The target is a bacterial SWIM-type domain-containing protein, possibly just one domain of it, and the binder is a nanobody.

Target sequence: MPLENDATIAAELKSLGYRNIAAFDEEATGGEAWAYYENSQIENAVVYRNKISGRVGNFFEKYDVRLTLHGQEISSTCTCGSGQHICRHAITLLYGWVNDAADFVNLEDVLIDIAKLDKAHLLNIVANIIQQQPHMADIFLARKKLDWDEIDPEPFP

Starting nanobody: QVQLQESGGGLVQAGGSLRLSCAASGNISSFFFTGWYRQAPGKERELVAGISSTGYPEYADSVKGRFTISRDNAKNTVYLQMNSLKPEDTAVYYCAVTTRRHRFSDDPDAYWGQGTQVTVSS

Computed backbone of the complex, before any changes:
């Protein structure tokens, strides 16, 4: 489905353009993120409602990035540990979104397909994910402190 | 469909030099990333050097200062100049390209050459 016709994607993300990101990049880094974007790959790019995520990096370094749009505001996390509110890797993911949105997998479509599986198969998938990435178990070990029906989980840690 | 052919491998004494070539069937300036990888017996394939579509090179720490990647767009060829070779550089060297910026990590849309053997004797 073409991006502009996908009602599951937030209007804030669909309305972003190159000029919005370039102005933000100039303000935040003096345009540094564009140069980085030109020489980086974006792996496992996912869009989910008002969120985008992916692994951003060059030949030997990769960082996991998550972004959420709240109206005009952007929040992000990145495994680079820079301490900046929004780092060049996060801005790179935004450039990838505005330039190549069709290359992002819509998580809503993935979840619709997964929802067709029975519970046993779903639990096996979760177990396999946790076995491959043990830190993901922390989400479930804290479940007493959270209402699972009210969680707005991020697609990635 | 991209086809890649490596050449320039062989047997060389430690301290010597070799120049590997990777000839491509497509326009190499349109490839997002071209890399040289190597695989020694019993080890996983590892990226050694890469060059982006803008010509930006990057190297593994183990070869930095000794190896140089370069691109000749007119000949549609990427080179790996290997100097000060060591026995631990012994491996099959592969050229690989990705044509796109975006990929999933297990996606098979990278194109690989057949490999060329480099053997560095002491």
């Amino acid at each position: 489905m073409p991006l502009e016709n996908d009602a599951t994607i937030a209007a804030e993300l669909k309305s972003l353009g190159y000029r919005n990101i370039a102005a933000f990049d100039e303000e935040a880094t003096g345009g540094e993120a564009w140069a980085y974007y030109e020489n980086s790959q974006i792996e496992n790019a996912v869009v989910y409602r008002n969120k985008i995520s992916g692994r951003v990096g060059n030949f030997f370094e990769k960082y996991d990035v998550r972004l959420t749009l709240h109206g005009q505001e952007i929040s992000s996390t990145c495994t680079c540990g820079s301490g900046q509110h929004i780092c060049r890797h996060a801005i790179t993911l935004l450039y990838g979104w505005v330039n190549d949105a069709a290359d992002f997998v819509n998580l809503e479509d993935v979840l619709i397909d997964i929802a067709k599986l029975d519970k046993a198969h779903l639990l096996n998938i979760v177990a396999n994910i946790i076995q491959q990435q043990p830190h993901m178990a922390d989400i479930f070990l804290a479940r007493k402190k959270l209402d699972w029906d009210e969680i707005d989980p991020e697609p990635f840690p | 469909q991209v086809q890649l052919q490596e050449s320039g491998g062989g047997l060389v004494q430690a301290g010597g030099s070799l120049r590997l070539s990777c000839a491509a069937s497509g326009n190499i300036s349109s490839f997002f990333f071209t890399g040289w990888y190597r695989q020694a017996p019993g080890k996983e394939r590892e990226l050694v050097a890469g060059i982006s579509s803008t010509g930006y090179p990057e190297y593994a720490d183990s070869v930095k200062g000794r190896f140089t990647i370069s691109r000749d767009n007119a000949k549609n060829t990427v080179y790996l100049q290997m100097n000060s070779l060591k026995p631990e550089d012994t491996a099959v060297y592969y050229c690989a390209v990705t044509t796109r910026r975006h990929r999933f990590s297990d996606d098979p849309d990278a194109y690989w050459g057949q490999g060329t053997q480099v053997t560095v004797s002491s």

The site centres on the target's Tyr37 to Ala45, which includes a short strand from Gln41 to Glu43. It also takes in a loop carrying Asn58, Phe59 and Phe60, and a patch between Gly96 and Val105. The nanobody's CDR3 runs along the strand, while CDR1, CDR2 and the framework cover Asn39 to Gln41 and the two phenylalanines.

All structures and binding outcomes here are computed, not measured. Residues are numbered sequentially along each chain, not by an antibody scheme. Every swap is made in the nanobody, and each design is compared with the reference, the best design so far.

## Design 1: Gly50Asp/Arg103Glu

Does Gly50Asp/Arg103Glu tend to improve or spoil binding to the target?

Result: It tends to spoil predicted binding, and the starting design remains the reference.

In CDR3, Arg103 forms a salt bridge with the target's Glu43, while Gly50 in CDR2 only grazes the target's Phe59. The variant has no reliable pose. Glutamate may repel Glu43, and aspartate may sit poorly beside an aromatic ring, but the two effects cannot be separated.

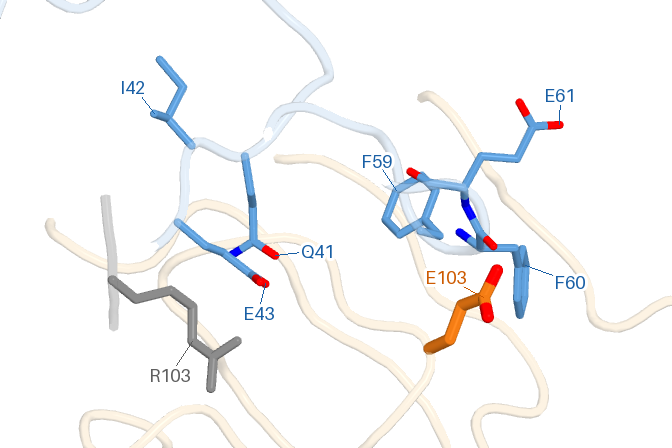
Arg103Glu overlaid on the earlier pose near the target's Gln41, Ile42 and Glu43, with the old side chain gray, the new one orange and target residues blue. Throughout, dashed lines are the polar contacts of just the one model drawn; the text goes by what most predictions agree on, which may be fewer bonds.

## Design 2: Glu58Gln/Phe104Tyr

What does Glu58Gln/Phe104Tyr do to the strength of the complex?

Result: It is predicted to strengthen it, and this design becomes the reference.

In CDR2, neutral Gln58 keeps glutamate's contacts with the target's Phe59 and Phe60 and adds Asn58. In CDR3, Tyr104 still rests on the target's Asn44 and Val105, and now hydrogen-bonds to the backbone of Ala45, Asp103 and Val105. The nanobody's His102 loses its hydrogen bond to the target's Asp100. This comparison cannot say which swap supplies the gain.

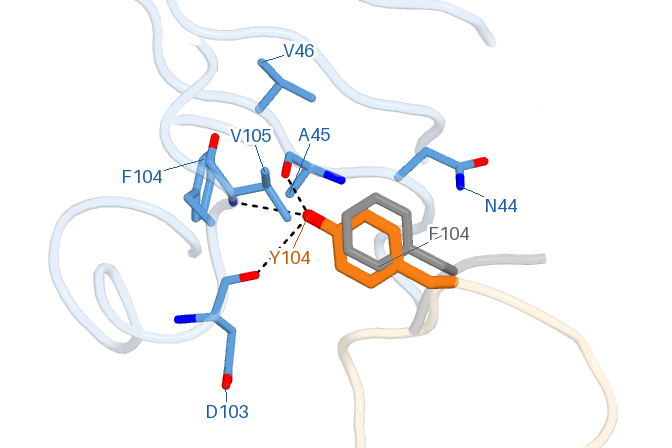
Phe104Tyr with the target's Asn44, Ala45, Asp103 and Val105.

## Design 3: Phe32Gln

Would you keep the Phe32Gln variant or drop it?

Result: Drop it; predicted binding suffers badly.

Phe32 in CDR1 lies against the target's Ser40 and Gln41, and with glutamine there the complex cannot be modelled with confidence. The flat, rigid ring probably gives support that a flexible polar side chain lacks, even though the target residues it touches are polar.

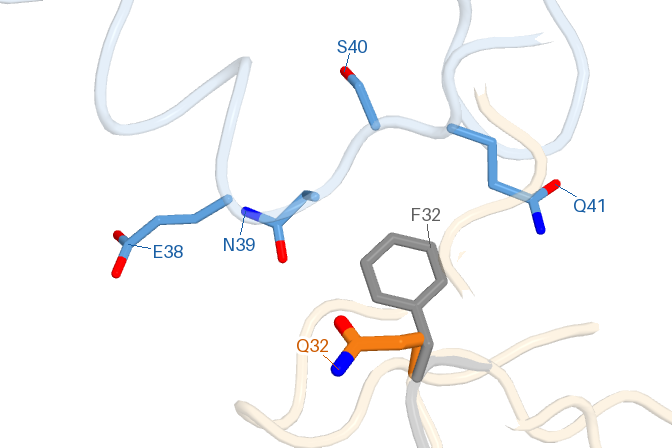
Phe32Gln overlaid on the earlier pose, beside the target's Asn39, Ser40 and Gln41.

## Design 4: Phe32Tyr/His102Gly/Tyr104Phe

Does Phe32Tyr/His102Gly/Tyr104Phe make this nanobody a better binder?

Result: No, it is predicted to be a much worse one, so design 2 stays the reference.

No dependable pose emerges. In the reference, His102 of CDR3 nestles among the target's Ile42, Asp100, Asp103 and Phe104. Glycine would vacate that space and could loosen the loop. However, position 32 also gains a hydroxyl and position 104 loses one, so no single swap can be blamed.

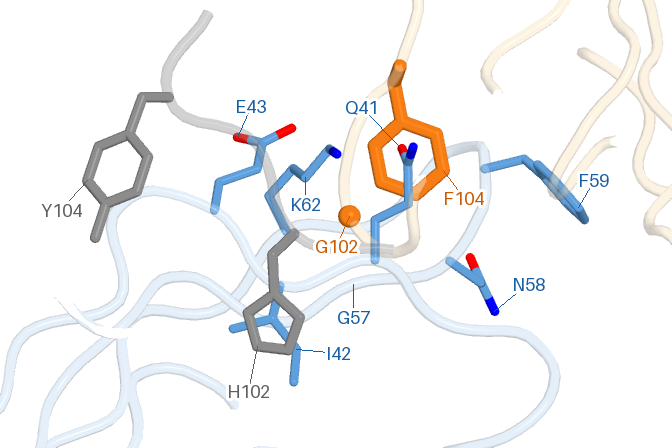
Tyr104Phe and His102Gly overlaid on the earlier pose, with target residues including Gln41, Ile42, Glu43 and Phe59.

## Design 5: His102Ile

Is His102Ile likely to improve or spoil binding?

Result: It improves predicted binding and gives a new reference.

Ile102 keeps histidine's contacts with the target's Ile42, Asp100, Asp103 and Phe104, and also reaches Ala45. Despite the aspartates, this patch offers considerable nonpolar surface, which a branched hydrocarbon probably fits better than a polar ring. Elsewhere, the nanobody's Phe33 picks up the target's Gln41, while Arg101 loses its packing against Gln41 and Ile42.

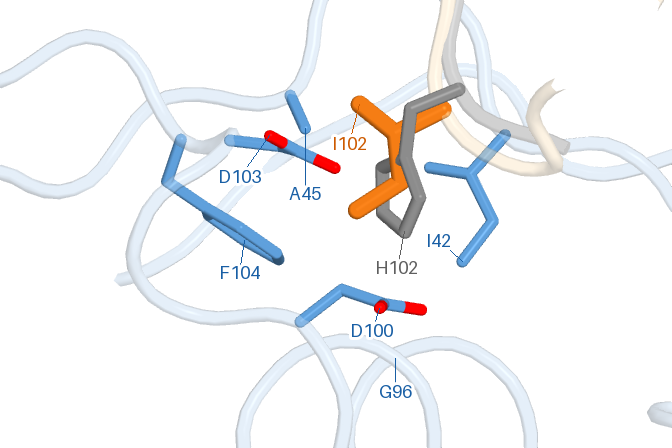
His102Ile among the target's Ile42, Ala45, Asp100, Asp103 and Phe104.

## Design 6: Ile51Val/Arg101Gln

How does Ile51Val/Arg101Gln affect the strength of the complex?

Result: It weakens the modelled complex greatly, and the reference is unchanged.

Arg101 in CDR3 lies against the target's Tyr37 and hydrogen-bonds to it and to the backbone of Tyr37 and Ser40. Its own backbone pairs with the target's Ile42. Glutamine is shorter and has fewer hydrogen-bond donors, and the variant finds no convincing pose. Since Ile51 in CDR2 hardly reaches the target's Phe59, losing arginine is the likelier cause, though it is not tested alone.

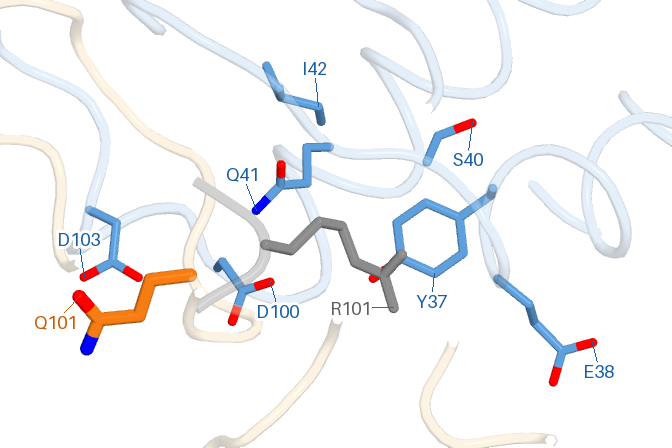
Arg101Gln overlaid on the earlier pose, near the target's Tyr37, Ser40 and Ile42.

## Design 7: Ser52Phe/Arg103Val/Asp106Ser

Would you keep or drop Ser52Phe/Arg103Val/Asp106Ser?

Result: Keep it; predicted binding improves, and all three swaps enter the reference.

In CDR2, Phe52 gives up serine's hydrogen bond to the target's Asn39 but spans from Asn39 to Phe59. Val103 loses the salt bridge, yet touches the target's Gln41 and Glu43 and preserves the backbone pairing with Ile42 and Asn44. Valine generally suits such strand-like geometry. Position 106 in CDR3 makes no lasting contact before or after.

The nanobody's Ser105 gains hydrogen bonds to the target's Asn44, while Thr98 loses its bond to Gln41. Credit cannot be divided here, but the salt bridge appears dispensable.

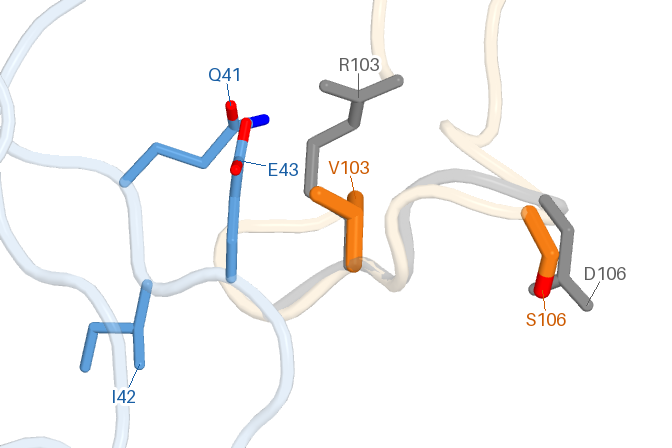
Arg103Val and Asp106Ser, with the target's Gln41, Ile42 and Glu43.

## Design 8: Phe33Trp

Does Phe33Trp make this a better binder?

Result: No, it is predicted to be about the same, and design 7 remains the reference.

At this CDR1 position, either ring leans on the target's Phe59, and the larger one finds no new partner. The nanobody's Phe52 and Gln58 gain contacts with the target's Asn58 and Phe59 respectively, without evident benefit.

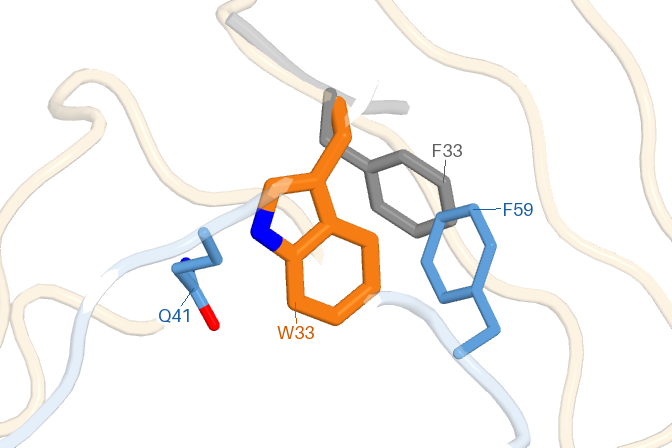
Phe33Trp beside the target's Gln41 and Phe59.

## Design 9: Phe33Ile

Does Phe33Ile tend to help or harm binding?

Result: It helps predicted binding, and this design takes over as the reference.

Ile33 touches the target's Gln41 as well as Phe59. The neighbouring contacts seen with tryptophan appear again, and the nanobody's Gln58 now also hydrogen-bonds to the backbone of Phe59. A compact aliphatic side chain may fit this gap better than a ring and let CDR2 settle against the target.

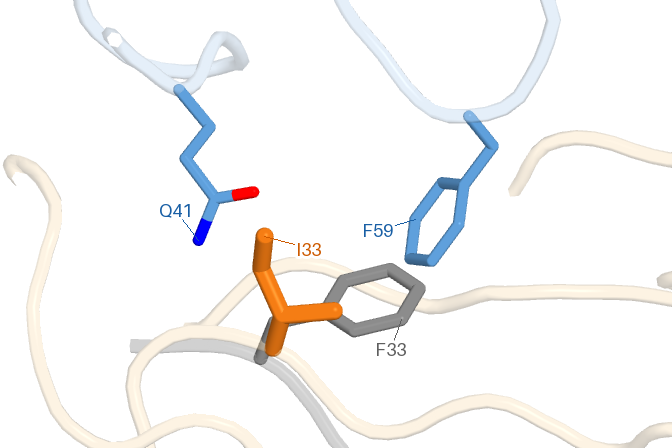
Phe33Ile with the target's Gln41 and Phe59.

## Design 10: Tyr104Met

What does Tyr104Met do to the strength of the complex?

Result: Nothing notable in the prediction, so the reference keeps tyrosine.

Met104 retains contact with the target's Asn44 but loses Ala45, Val105 and all of tyrosine's hydrogen bonds. The nanobody's Ile102 gains contact with the target's Gly96. The contacts do not explain why such losses cost so little.

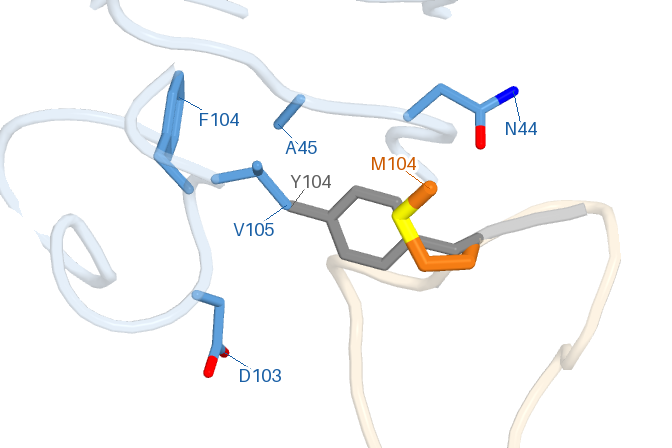
Tyr104Met near the target's Asn44, Ala45 and Val105.

## Design 11: Tyr104Phe

Would you keep the Tyr104Phe variant or drop it?

Result: Either way; predicted binding hardly shifts, and design 9 stays the reference.

Phenylalanine covers the target's Asn44, Ala45 and Val105 as tyrosine does, without the hydrogen bonds. Those bonds seem to add little, perhaps because they only replace bonds to water. This hints that Glu58Gln mattered more in design 2, although the surrounding sequence has since changed.

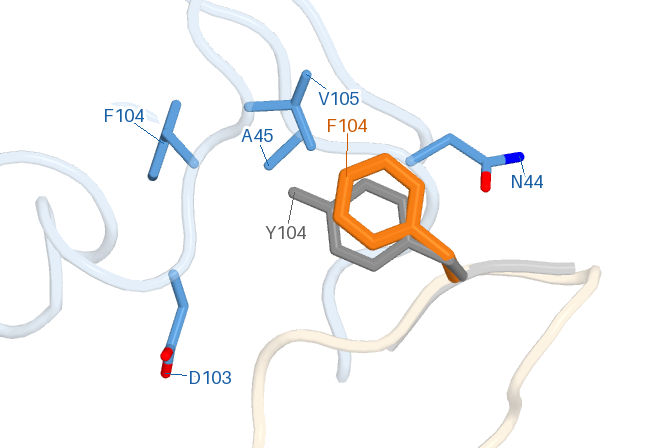
Tyr104Phe near the target's Asn44, Ala45, Asp103 and Val105.

## Design 12: Phe32Lys/Ile33Ser/Phe52Ile

Is the nanobody a better binder with Phe32Lys/Ile33Ser/Phe52Ile?

Result: No, it is predicted to be a worse one, and the swaps are discarded.

Lys32 loses phenylalanine's contact with the target's Ser40, and little Ser33 only brushes Gln41 and Phe59. Ile52 keeps the same target partners as Phe52: Asn39, Ser40, Asn58 and Phe59. The contacts therefore point to lost CDR1 packing, without isolating a cause. A pose survives, so this version of the nanobody can still be modelled on the target without Phe32.

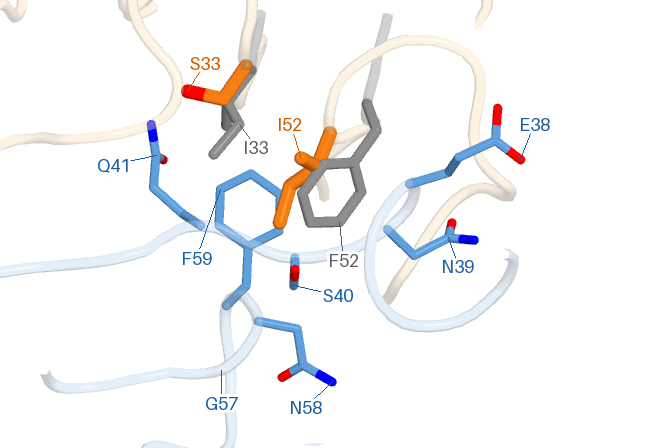
Phe52Ile and Ile33Ser, with the target's Asn39, Ser40, Gln41, Asn58 and Phe59.

## Design 13: Ile33Leu/Thr98Ser

Would you expect Ile33Leu/Thr98Ser to improve or spoil binding?

Result: It improves predicted binding, and the reference adopts both swaps.

Leu33 touches the target's Gln41 and Phe59, as isoleucine does. In CDR3, Ser98 hydrogen-bonds to Gln41, which the reference's Thr98 scarcely reaches. The nanobody's Ile102 loses contact with the target's Ile42. Each swap removes a branch next to the backbone, which may ease the fit around Gln41, but their contributions are not separated.

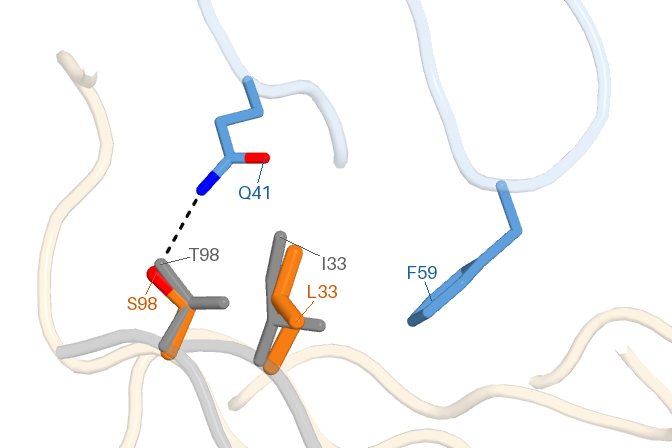
Ile33Leu and Thr98Ser beside the target's Gln41 and Phe59.

## Design 14: Val103Pro

What effect does Val103Pro have on the strength of the complex?

Result: It is predicted to weaken it, so valine stays.

Pro103 still touches the target's Gln41 but loses Glu43 and the backbone hydrogen bonds with Ile42 and Asn44. Proline has no backbone NH to donate and restricts the chain's shape, which probably disrupts pairing with the strand. Next door, the nanobody's Tyr104 comes away from the target's Asn44 and Ala45.

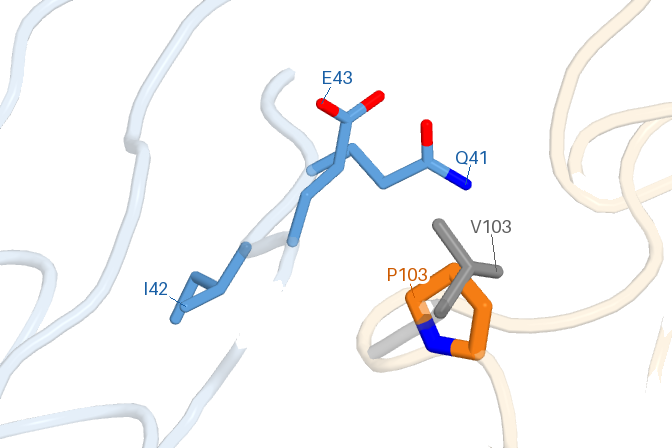
Val103Pro alongside the target's Gln41, Ile42 and Glu43.

## Design 15: Phe52Ser

Would you keep or drop Phe52Ser?

Result: Drop it; predicted binding suffers.

Serine regains its hydrogen bond to the target's Asn39 but cannot reach Ser40, Asn58 or Phe59. The nanobody's Gln58 also loses its bond to the backbone of Phe59. Broad packing here seems worth more than the polar contact, which suggests that Ser52Phe contributed to the gain in design 7.

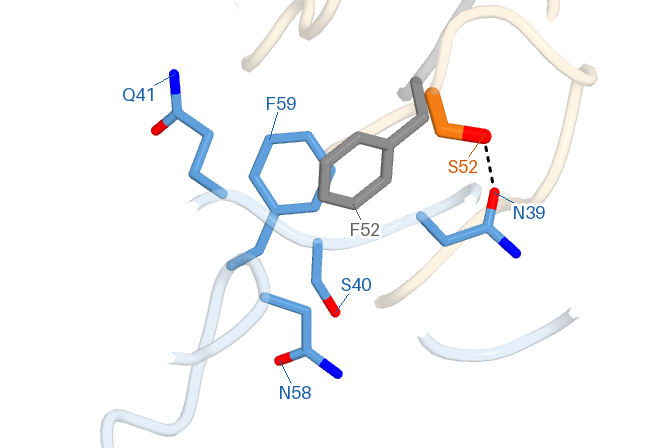
Phe52Ser with the target's Asn39, Ser40, Asn58 and Phe59.

## What this target wants

Design 13 is the best overall, with a confidently modelled interface and predicted binding far better than at the start. It carries Phe33Leu/Ser52Phe/Glu58Gln/Thr98Ser/His102Ile/Arg103Val/Phe104Tyr/Asp106Ser.

Final nanobody: QVQLQESGGGLVQAGGSLRLSCAASGNISSFFLTGWYRQAPGKERELVAGIFSTGYPQYADSVKGRFTISRDNAKNTVYLQMNSLKPEDTAVYYCAVSTRRIVYSSDPDAYWGQGTQVTVSS

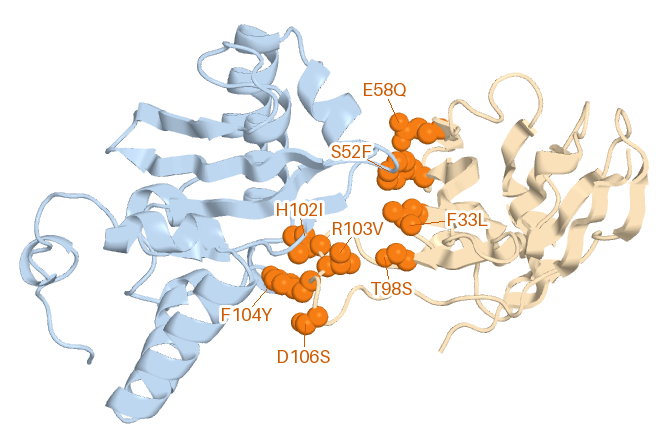
The whole final complex, with the target pale blue, the nanobody pale orange and side chains that differ from the start as orange spheres.

The predictions favor a CDR3 whose backbone pairs with the target's Ile42 and Asn44. Within that loop, they support keeping Arg101 against the target's Tyr37 and placing isoleucine at 102 against its Ala45 and Phe104. Valine serves at 103 without a salt bridge. Position 104 is tolerant, with tyrosine, phenylalanine and methionine faring alike.

Around the target's Asn39 to Gln41 and Phe59, the predictions favor substantial nonpolar side chains: phenylalanine at 32 and 52, and leucine or isoleucine at 33. Gln58 and Ser98 supply hydrogen bonds to the target's Phe59 backbone and Gln41, though each arrives with another swap. Framework Leu47 and Ala60 cover the target's Phe60 and are never varied.

The clearest things to avoid, by these predictions, are glutamine at 32, serine at 52 and proline at 103. Acids at 50 and 103, glycine at 102, glutamine at 101, lysine or tyrosine at 32 and serine at 33 also look risky, but each is seen only in combination.